Target, a DUF1311 domain-containing protein from Acinetobacter: MRQKVIYSATLLVSSLLMSNTHAASFSCKAAKLKAEQKICYTLVLNDADVRLATTYQIVLHALPMGGRDAEKDQQFKWLKQRNACGSNTQCIQRAYQQRQQQLDLLLQERVLSHGPF

Starting nanobody (numbered sequentially, not by an antibody scheme): QVQLQESGGGLVQAGGSLRLSCAASRSLDGMVFLNWYRQPPGMQRELVATIIFEDLLLYADSVKGRFTISRDRARNTVYLQMNSLKPEDTGVYYCNAKSFNMRSGTFTGYWGQGTQVTVSS

Computed backbone of the complex, before any changes:
Amino acid sequence: MRQKVIYSATLLVSSLLMSNTHAASFSCKAAKLKAEQKICYTLVLNDADVRLATTYQIVLHALPMGGRDAEKDQQFKWLKQRNACGSNTQCIQRAYQQRQQQLDLLLQERVLSHGPF
Amino acid sequence: QVQLQESGGGLVQAGGSLRLSCAASRSLDGMVFLNWYRQPPGMQRELVATIIFEDLLLYADSVKGRFTISRDRARNTVYLQMNSLKPEDTGVYYCNAKSFNMRSGTFTGYWGQGTQVTVSS
């Protein structure tokens, strides 16, 4: 009976210690915004950030100069919307899903018209 | 370093099917692109099919509905199932994998040596 309680407390502590090191688009050690902190501690959000950041950088390489500037503006606006979610996990997750879909369409268009890079 | 080796090519009659395999010397996890290219006789190499981020599948218009790209992660193998083959599908088929380095902004690509596919009329 007491071993199960101790075991459960240990697992919770271990989970918290493992969640703070990986985001592709920003440093979790320097994260000050509530949304950034939530992304760092939530594995599914951290994974979404890694994929989105990678897709975004590939899209920038595939676009001409004017298209790159427009995408940088879109990314900046999207970051403000994501950060406005605060610590709300579903809000952040929907933001990543919607932006990822937009970036995926651009990537597919460029791959189809120009081949993989 | 990743080494890629294609197999499964050969001579087939129009309307027939072939399955190409691309065996990798190590895991392809983390590759952004897994590709099949072909080079028809006297022509430039062209993209046939691609897997992007392990879940986005794209095909050249000339092969849509006839070709299917897939992978077996456990076997480190990429496949190209080719159905309803036409003489125009004749060429050397190449497997290609590309990773992307976020810090340098560069791709690193790996190519197989190719496997011949010949479709007779």

Every structure and binding outcome here is computed, and none has been measured.

## Variant 1: F53T/D55E

In the binder's CDR2, F53 packs against target R51, T54 and T55, while D55 forms a salt bridge with R51. Would F53T/D55E be expected to mature affinity?

Prediction: No, it erodes affinity sharply, and no reliable pose emerges. Glutamate keeps the charge but lengthens its reach, while threonine gives up much nonpolar surface. Either could be responsible.

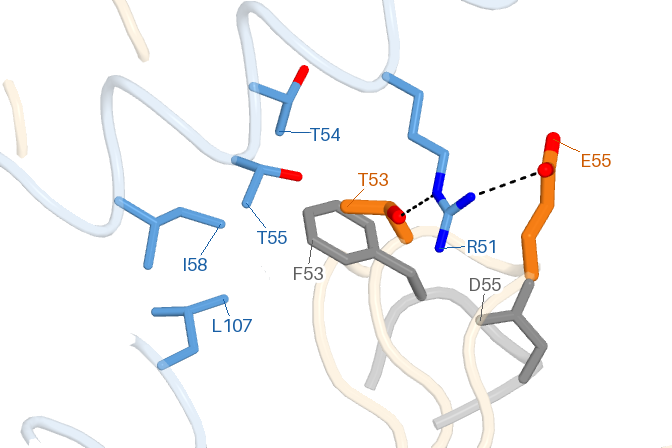
F53T/D55E near target R51, T54 and T55, with old side chains gray, new ones orange and target residues blue. In every panel, a dashed line is a polar contact in that particular model; some don't hold up in repeat predictions, and the text doesn't count them.

## Variant 2: I52N/F53L

The starting design remains the current lead. Its I52 touches target V111, and F53 covers target R51, T54 and T55. Should I52N/F53L raise or lower binding?

Prediction: Lower it steeply, most likely. The complex cannot be modelled with confidence. A polar amide may suit the nonpolar surroundings of V111 poorly, though the leucine's effect cannot be separated out.

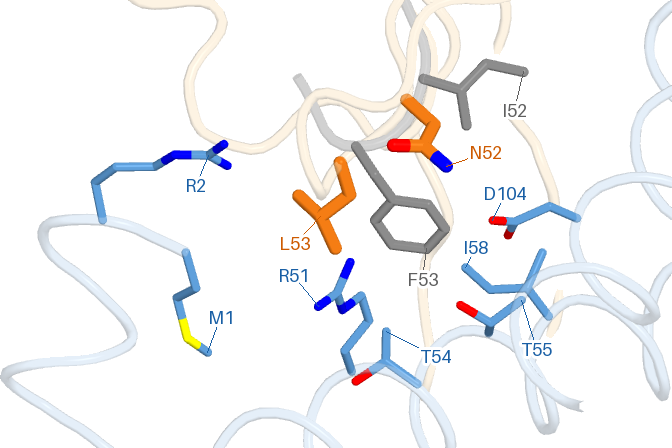
I52N/F53L with target R51, T54, T55 and I58.

## Variant 3: L56I/L58F

Further along CDR2, binder L56 rests on target D104, and L58 on target Q108, V111 and L112. Does L56I/L58F compromise predicted binding?

Prediction: Yes, severely, leaving no dependable pose. Both swaps stay hydrophobic, so shape is the likelier problem: isoleucine branches nearer the backbone, and phenylalanine needs more room.

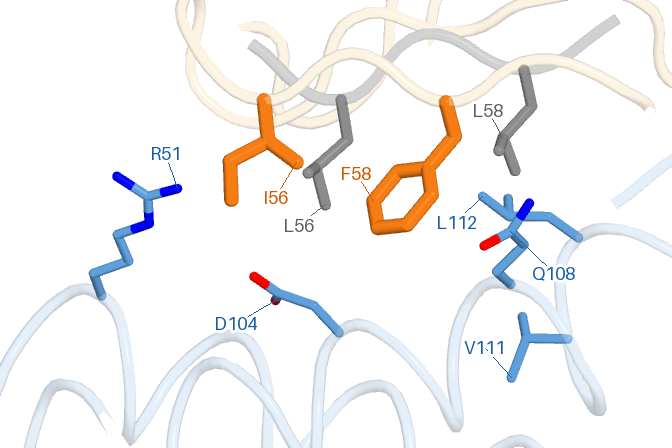
L56I/L58F beside target D104, Q108, V111 and L112.

## Variant 4: T50R/G105Y

Binder T50 in CDR2 only grazes target V111, while G105 in CDR3 makes a backbone hydrogen bond to target H61. Is T50R/G105Y likely to mature affinity?

Prediction: No, affinity falls a long way, and the binder's placement becomes uncertain. Arginine may bring too much bulk and charge to a nonpolar patch, but the tyrosine could also contribute.

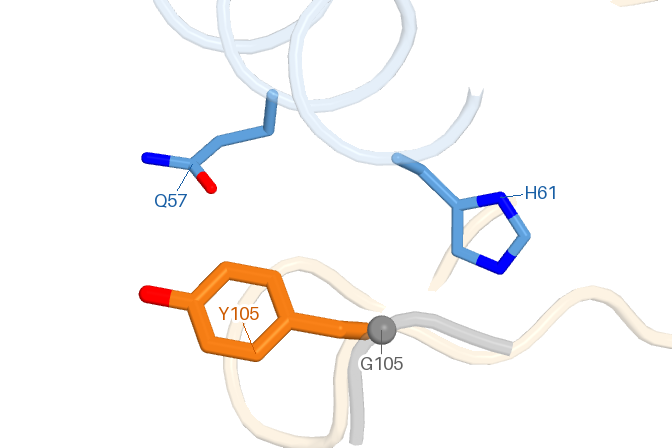
G105Y near target Q57 and H61.

## Variant 5: F100N/M102Y

In CDR3, binder F100 lies against target Q57, I58 and H61, and M102 against target A53, T54 and Q57. Would F100N/M102Y strengthen or weaken modelled binding?

Prediction: Weaken it greatly, with no convincing pose. Asparagine cannot cover this helix as a phenyl ring does, and tyrosine is less pliable than methionine. Either might spoil the fit.

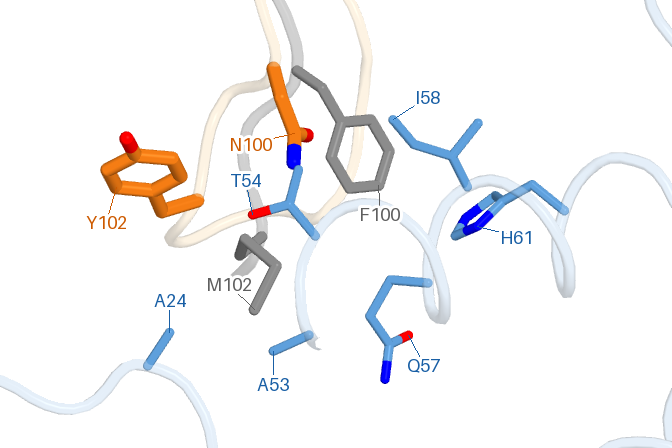
F100N/M102Y laid onto the earlier design's pose, with target A53, T54, Q57, I58 and H61.

## Variant 6: F53N/L56M

Binder F53 contacts target R51, T54 and T55, and L56 meets target D104. Is F53N/L56M expected to compromise binding relative to the current lead?

Prediction: Yes, heavily, and the pose is unresolved. As with threonine earlier, a small polar residue at 53 may leave too little packing, although methionine's share is unknown.

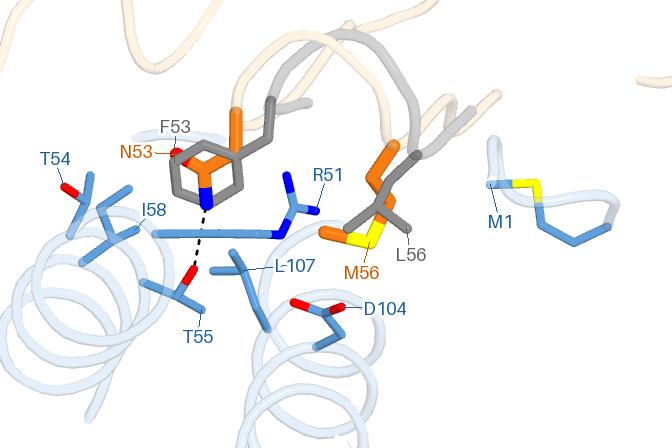
F53N/L56M among target R51, T54, T55 and D104.

## Variant 7: N35G/F107E

Binder N35 in CDR1 brushes target P116, and F107 in CDR3 packs against target I58 and F117. Would N35G/F107E count as affinity maturation in the model?

Prediction: No, it erodes affinity badly and yields no trustworthy pose. A charge between two hydrophobic side chains is probably costly, and glycine may also loosen the binder's fold.

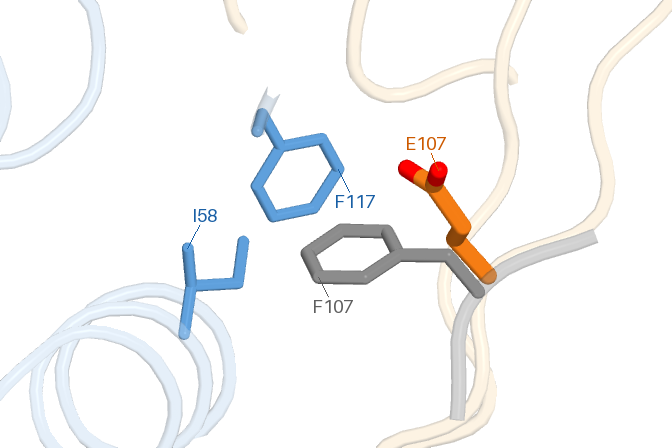
F107E with target I58 and F117.

## Variant 8: L58I/G105R

Binder L58 sits against target Q108, V111 and L112, and the backbone of G105 bonds to target H61. Should L58I/G105R raise or lower binding?

Prediction: Neither; binding likely stays about the same, and the current lead is kept. Isoleucine reaches the same target residues, while arginine preserves the backbone bond and leans on target Q57. Binder F107 gains target H61, but binder V32 loses target I58. Both swaps seem tolerated, perhaps because the existing contacts largely survive.

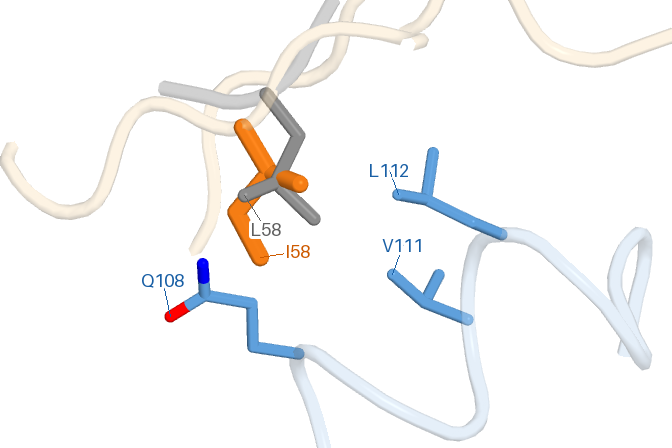
L58I against target Q108, V111 and L112.

## Variant 9: I52L/F100Y

Binder I52 touches target V111, and F100 spans target Q57, I58 and H61. Does I52L/F100Y compromise computed binding?

Prediction: Yes, by a wide margin. Leucine meets target L107 instead of V111. Tyrosine keeps Q57 and H61 but trades target I58 for T54, while binder F53 picks up target I58. Displacing the ring at 100 may matter, but these contacts do not readily explain so large a drop.

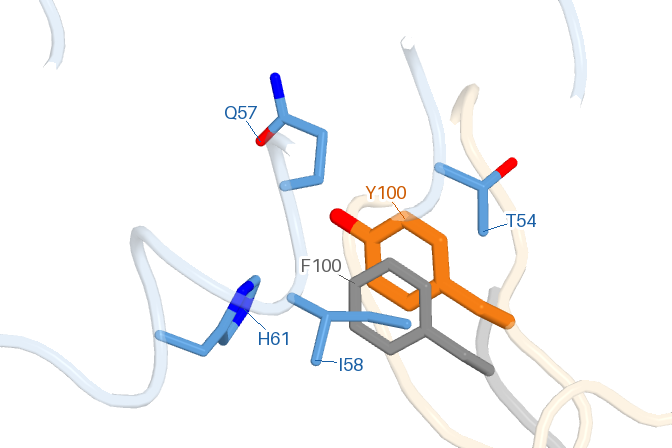
F100Y with target T54, Q57, I58 and H61.

## Variant 10: L58I/K98Q

Binder L58 packs against target Q108, V111 and L112, while K98 in CDR3 hydrogen-bonds to the backbone of target F117. Would L58I/K98Q be expected to mature affinity?

Prediction: Yes, it matures affinity, and both swaps carry forward as the current lead. Isoleucine retains Q108 and L112. Glutamine keeps the backbone bond and adds packing on target P116. Elsewhere, binder L47 reaches target V111, binder F107 reaches target H61, and binder W111 reaches target P116.

A neutral amide may settle beside proline more easily than a charged lysine. The flat result with L58I/G105R hints that K98Q matters, but neither swap is tested alone.

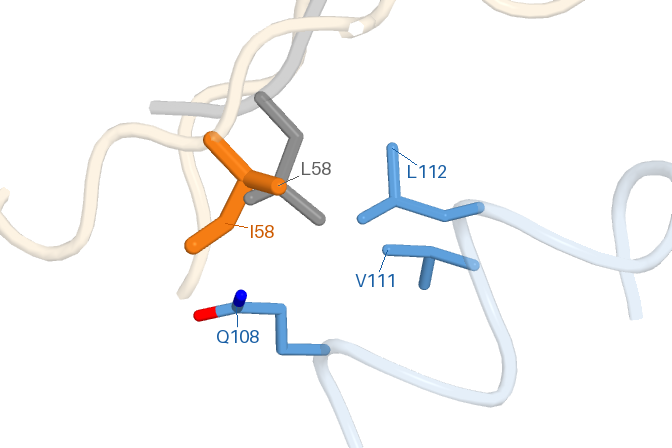
L58I beside target Q108, V111 and L112.

## Variant 11: F33Y/I52W

In the current lead, F33 in CDR1 nestles among target I58, L107, V111 and F117, and I52 touches target L107 and V111. Is F33Y/I52W likely to raise or lower binding?

Prediction: Lower it drastically, with no credible pose. This hydrophobic patch may offer no partner for a hydroxyl, or too little space for tryptophan's double ring.

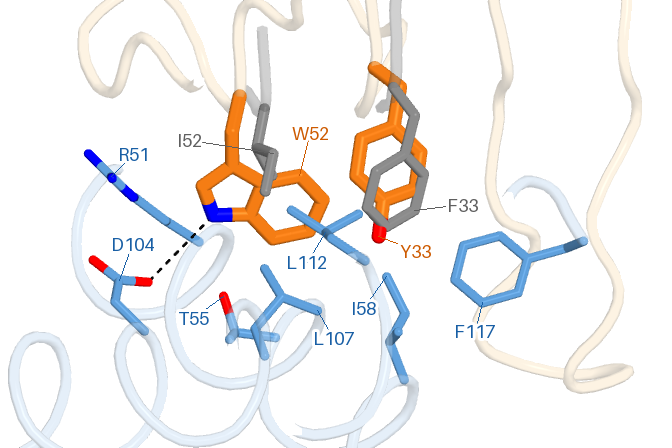
F33Y/I52W among target T55, I58, L107, L112 and F117.

## Variant 12: F53S/G105S

Binder F53 covers target R51, T54 and T55, and G105 bonds through its backbone to target H61. Does F53S/G105S compromise predicted binding?

Prediction: Yes, severely, and the binder finds no clear placement. Position 105 has already accepted arginine, so suspicion falls mainly on the small polar residue at 53.

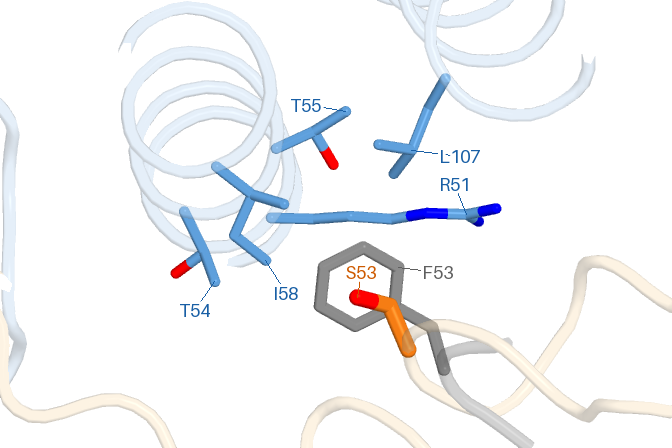
F53S near target R51, T54 and T55.

## Variant 13: I52F/F53L

Binder I52 contacts target L107 and V111, next to F53 on target R51, T54 and T55. Would I52F/F53L mature affinity in the model?

Prediction: Yes, affinity improves, and this pair joins L58I/K98Q in the current lead. F52 bridges target T55, I58 and L107. L53 packs against R51 and T54 and adds a backbone hydrogen bond to R51, while binder M102 loses target A53.

Moving the ring to 52 plausibly fills the space between the target's helices, with leucine still covering their edge. F53L fared badly alongside I52N in the starting design, so its value appears to depend on context.

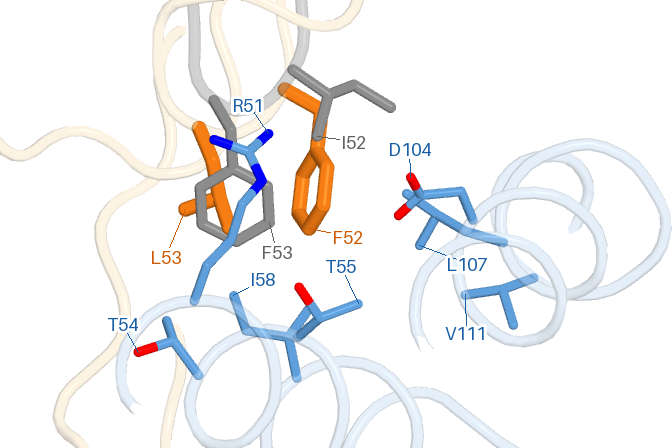
I52F/F53L with target R51, T54, T55, I58 and L107.

## Variant 14: G105N/F107N

Binder G105 now only skims target H61, while F107 packs against target I58, H61, A62 and F117. Should G105N/F107N raise or lower binding?

Prediction: Lower it greatly, most likely, and the pose shifts. N105 grazes target Q57 and H61. N107 hydrogen-bonds to H61 and the F117 backbone and still touches F117, but leaves target I58 and A62. Binder F100 gains target F117 and M102 regains target A53, while binder I58 loses target L112. The new hydrogen bonds apparently cannot replace the ring's broad packing.

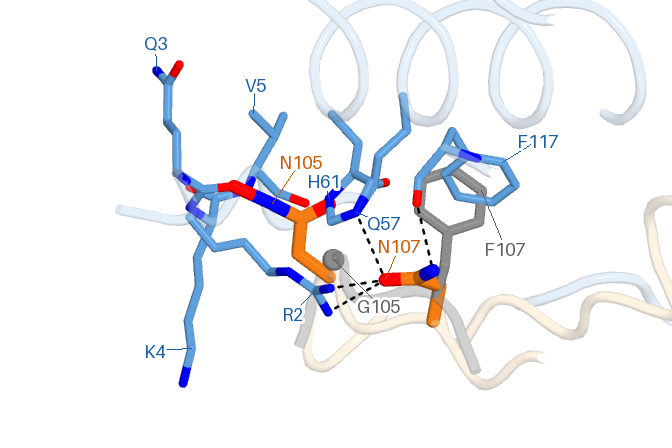
G105N/F107N with target Q57, H61 and F117, the old binder laid onto the new pose.

## Variant 15: F33I/L53Y

Binder F33 contacts target I58, L107, L112 and F117, and L53 meets target R51 and T54, with a backbone bond to R51. Is F33I/L53Y expected to compromise binding?

Prediction: Yes, substantially. I33 makes no lasting contact with the target. Y53 keeps the packing but loses the bond, and binder M102 recovers target A53. Isoleucine is probably too short to fill the ring's place, though both swaps may contribute.

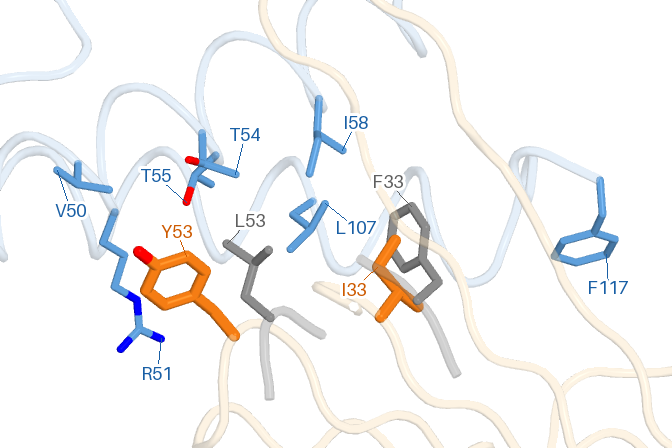
F33I/L53Y among target R51, T54, I58, L107 and F117.

## Variant 16: G105V/F107P

Binder G105 lies at the edge of target H61, and F107 reaches target I58, H61, A62 and F117. Would G105V/F107P be a predicted gain in affinity?

Prediction: No, it erodes affinity, though less drastically than G105N/F107N. V105 packs on H61 and forms a backbone bond to it, while P107 retains only H61 and F117. Binder Y37 bonds to the backbone of target L112, T50 packs on L112, and F100 gains target F117.

However, binder F52 loses target I58, binder I58 loses target L112, and Q98 loses its bond to target F117. Proline's small ring may be a poor substitute for phenylalanine, unsettling neighbouring contacts.

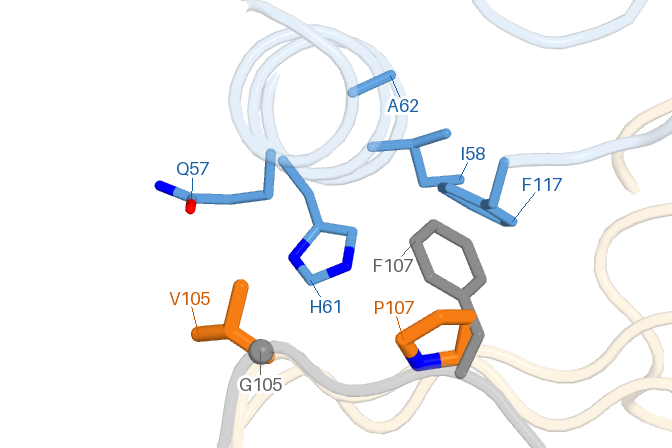
G105V/F107P near target I58, H61, A62 and F117.

## Variant 17: V32E/F33Y

In CDR1, binder V32 rests on target I58, and F33 on target I58, L107, L112 and F117. Is V32E/F33Y likely to strengthen or weaken binding?

Prediction: Weaken it sharply, leaving no reliable pose. Both swaps push polar groups toward a hydrophobic surface. F33Y has now appeared in two large losses, though never alone.

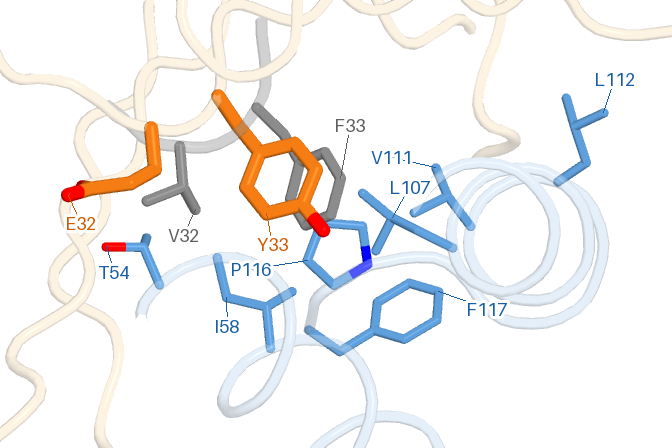
V32E/F33Y with target I58, L107, L112 and F117.

## What the predictions favor

The best design overall is variant 13, carrying I52F/F53L/L58I/K98Q. It has a confidently modelled interface and is predicted to bind far better than the start.

Final sequence: QVQLQESGGGLVQAGGSLRLSCAASRSLDGMVFLNWYRQPPGMQRELVATIFLEDLLIYADSVKGRFTISRDRARNTVYLQMNSLKPEDTGVYYCNAQSFNMRSGTFTGYWGQGTQVTVSS

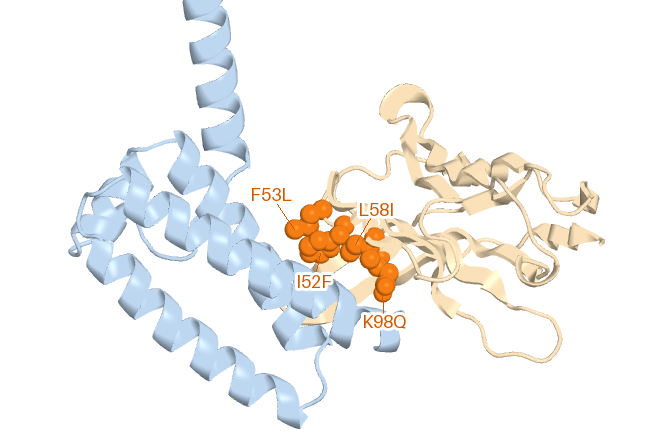
The whole final complex, with the target pale blue, the binder pale orange and side chains that differ from the start as orange spheres.

The predictions favor closely fitted hydrophobic packing around target I58, H61, L107, L112 and F117. Phenylalanines at binder positions 33, 52, 100 and 107 carry this core, supported by V32 and M102. Every variant replacing the ring at 33, 100 or 107 fares worse, although each includes a second swap.

Around the core, the models favor leucine at binder 53 when phenylalanine occupies 52, and an aliphatic residue at binder 58 against target Q108 and L112. Binder D55 keeps its salt bridge to target R51, with L56 resting on target D104. At the target's terminal loop, the favored design uses a neutral hydrogen-bond donor, Q98, for the F117 backbone, while framework Y37 and W111 pack on P116. Binder 105 can accept arginine, without evident benefit.

The predictions argue against small polar residues at binder 52 or 53, charges or hydroxyls in the hydrophobic core, and oversized rings such as tryptophan at 52 or phenylalanine at 58. They also discourage trading aromatic packing for extra hydrogen bonds.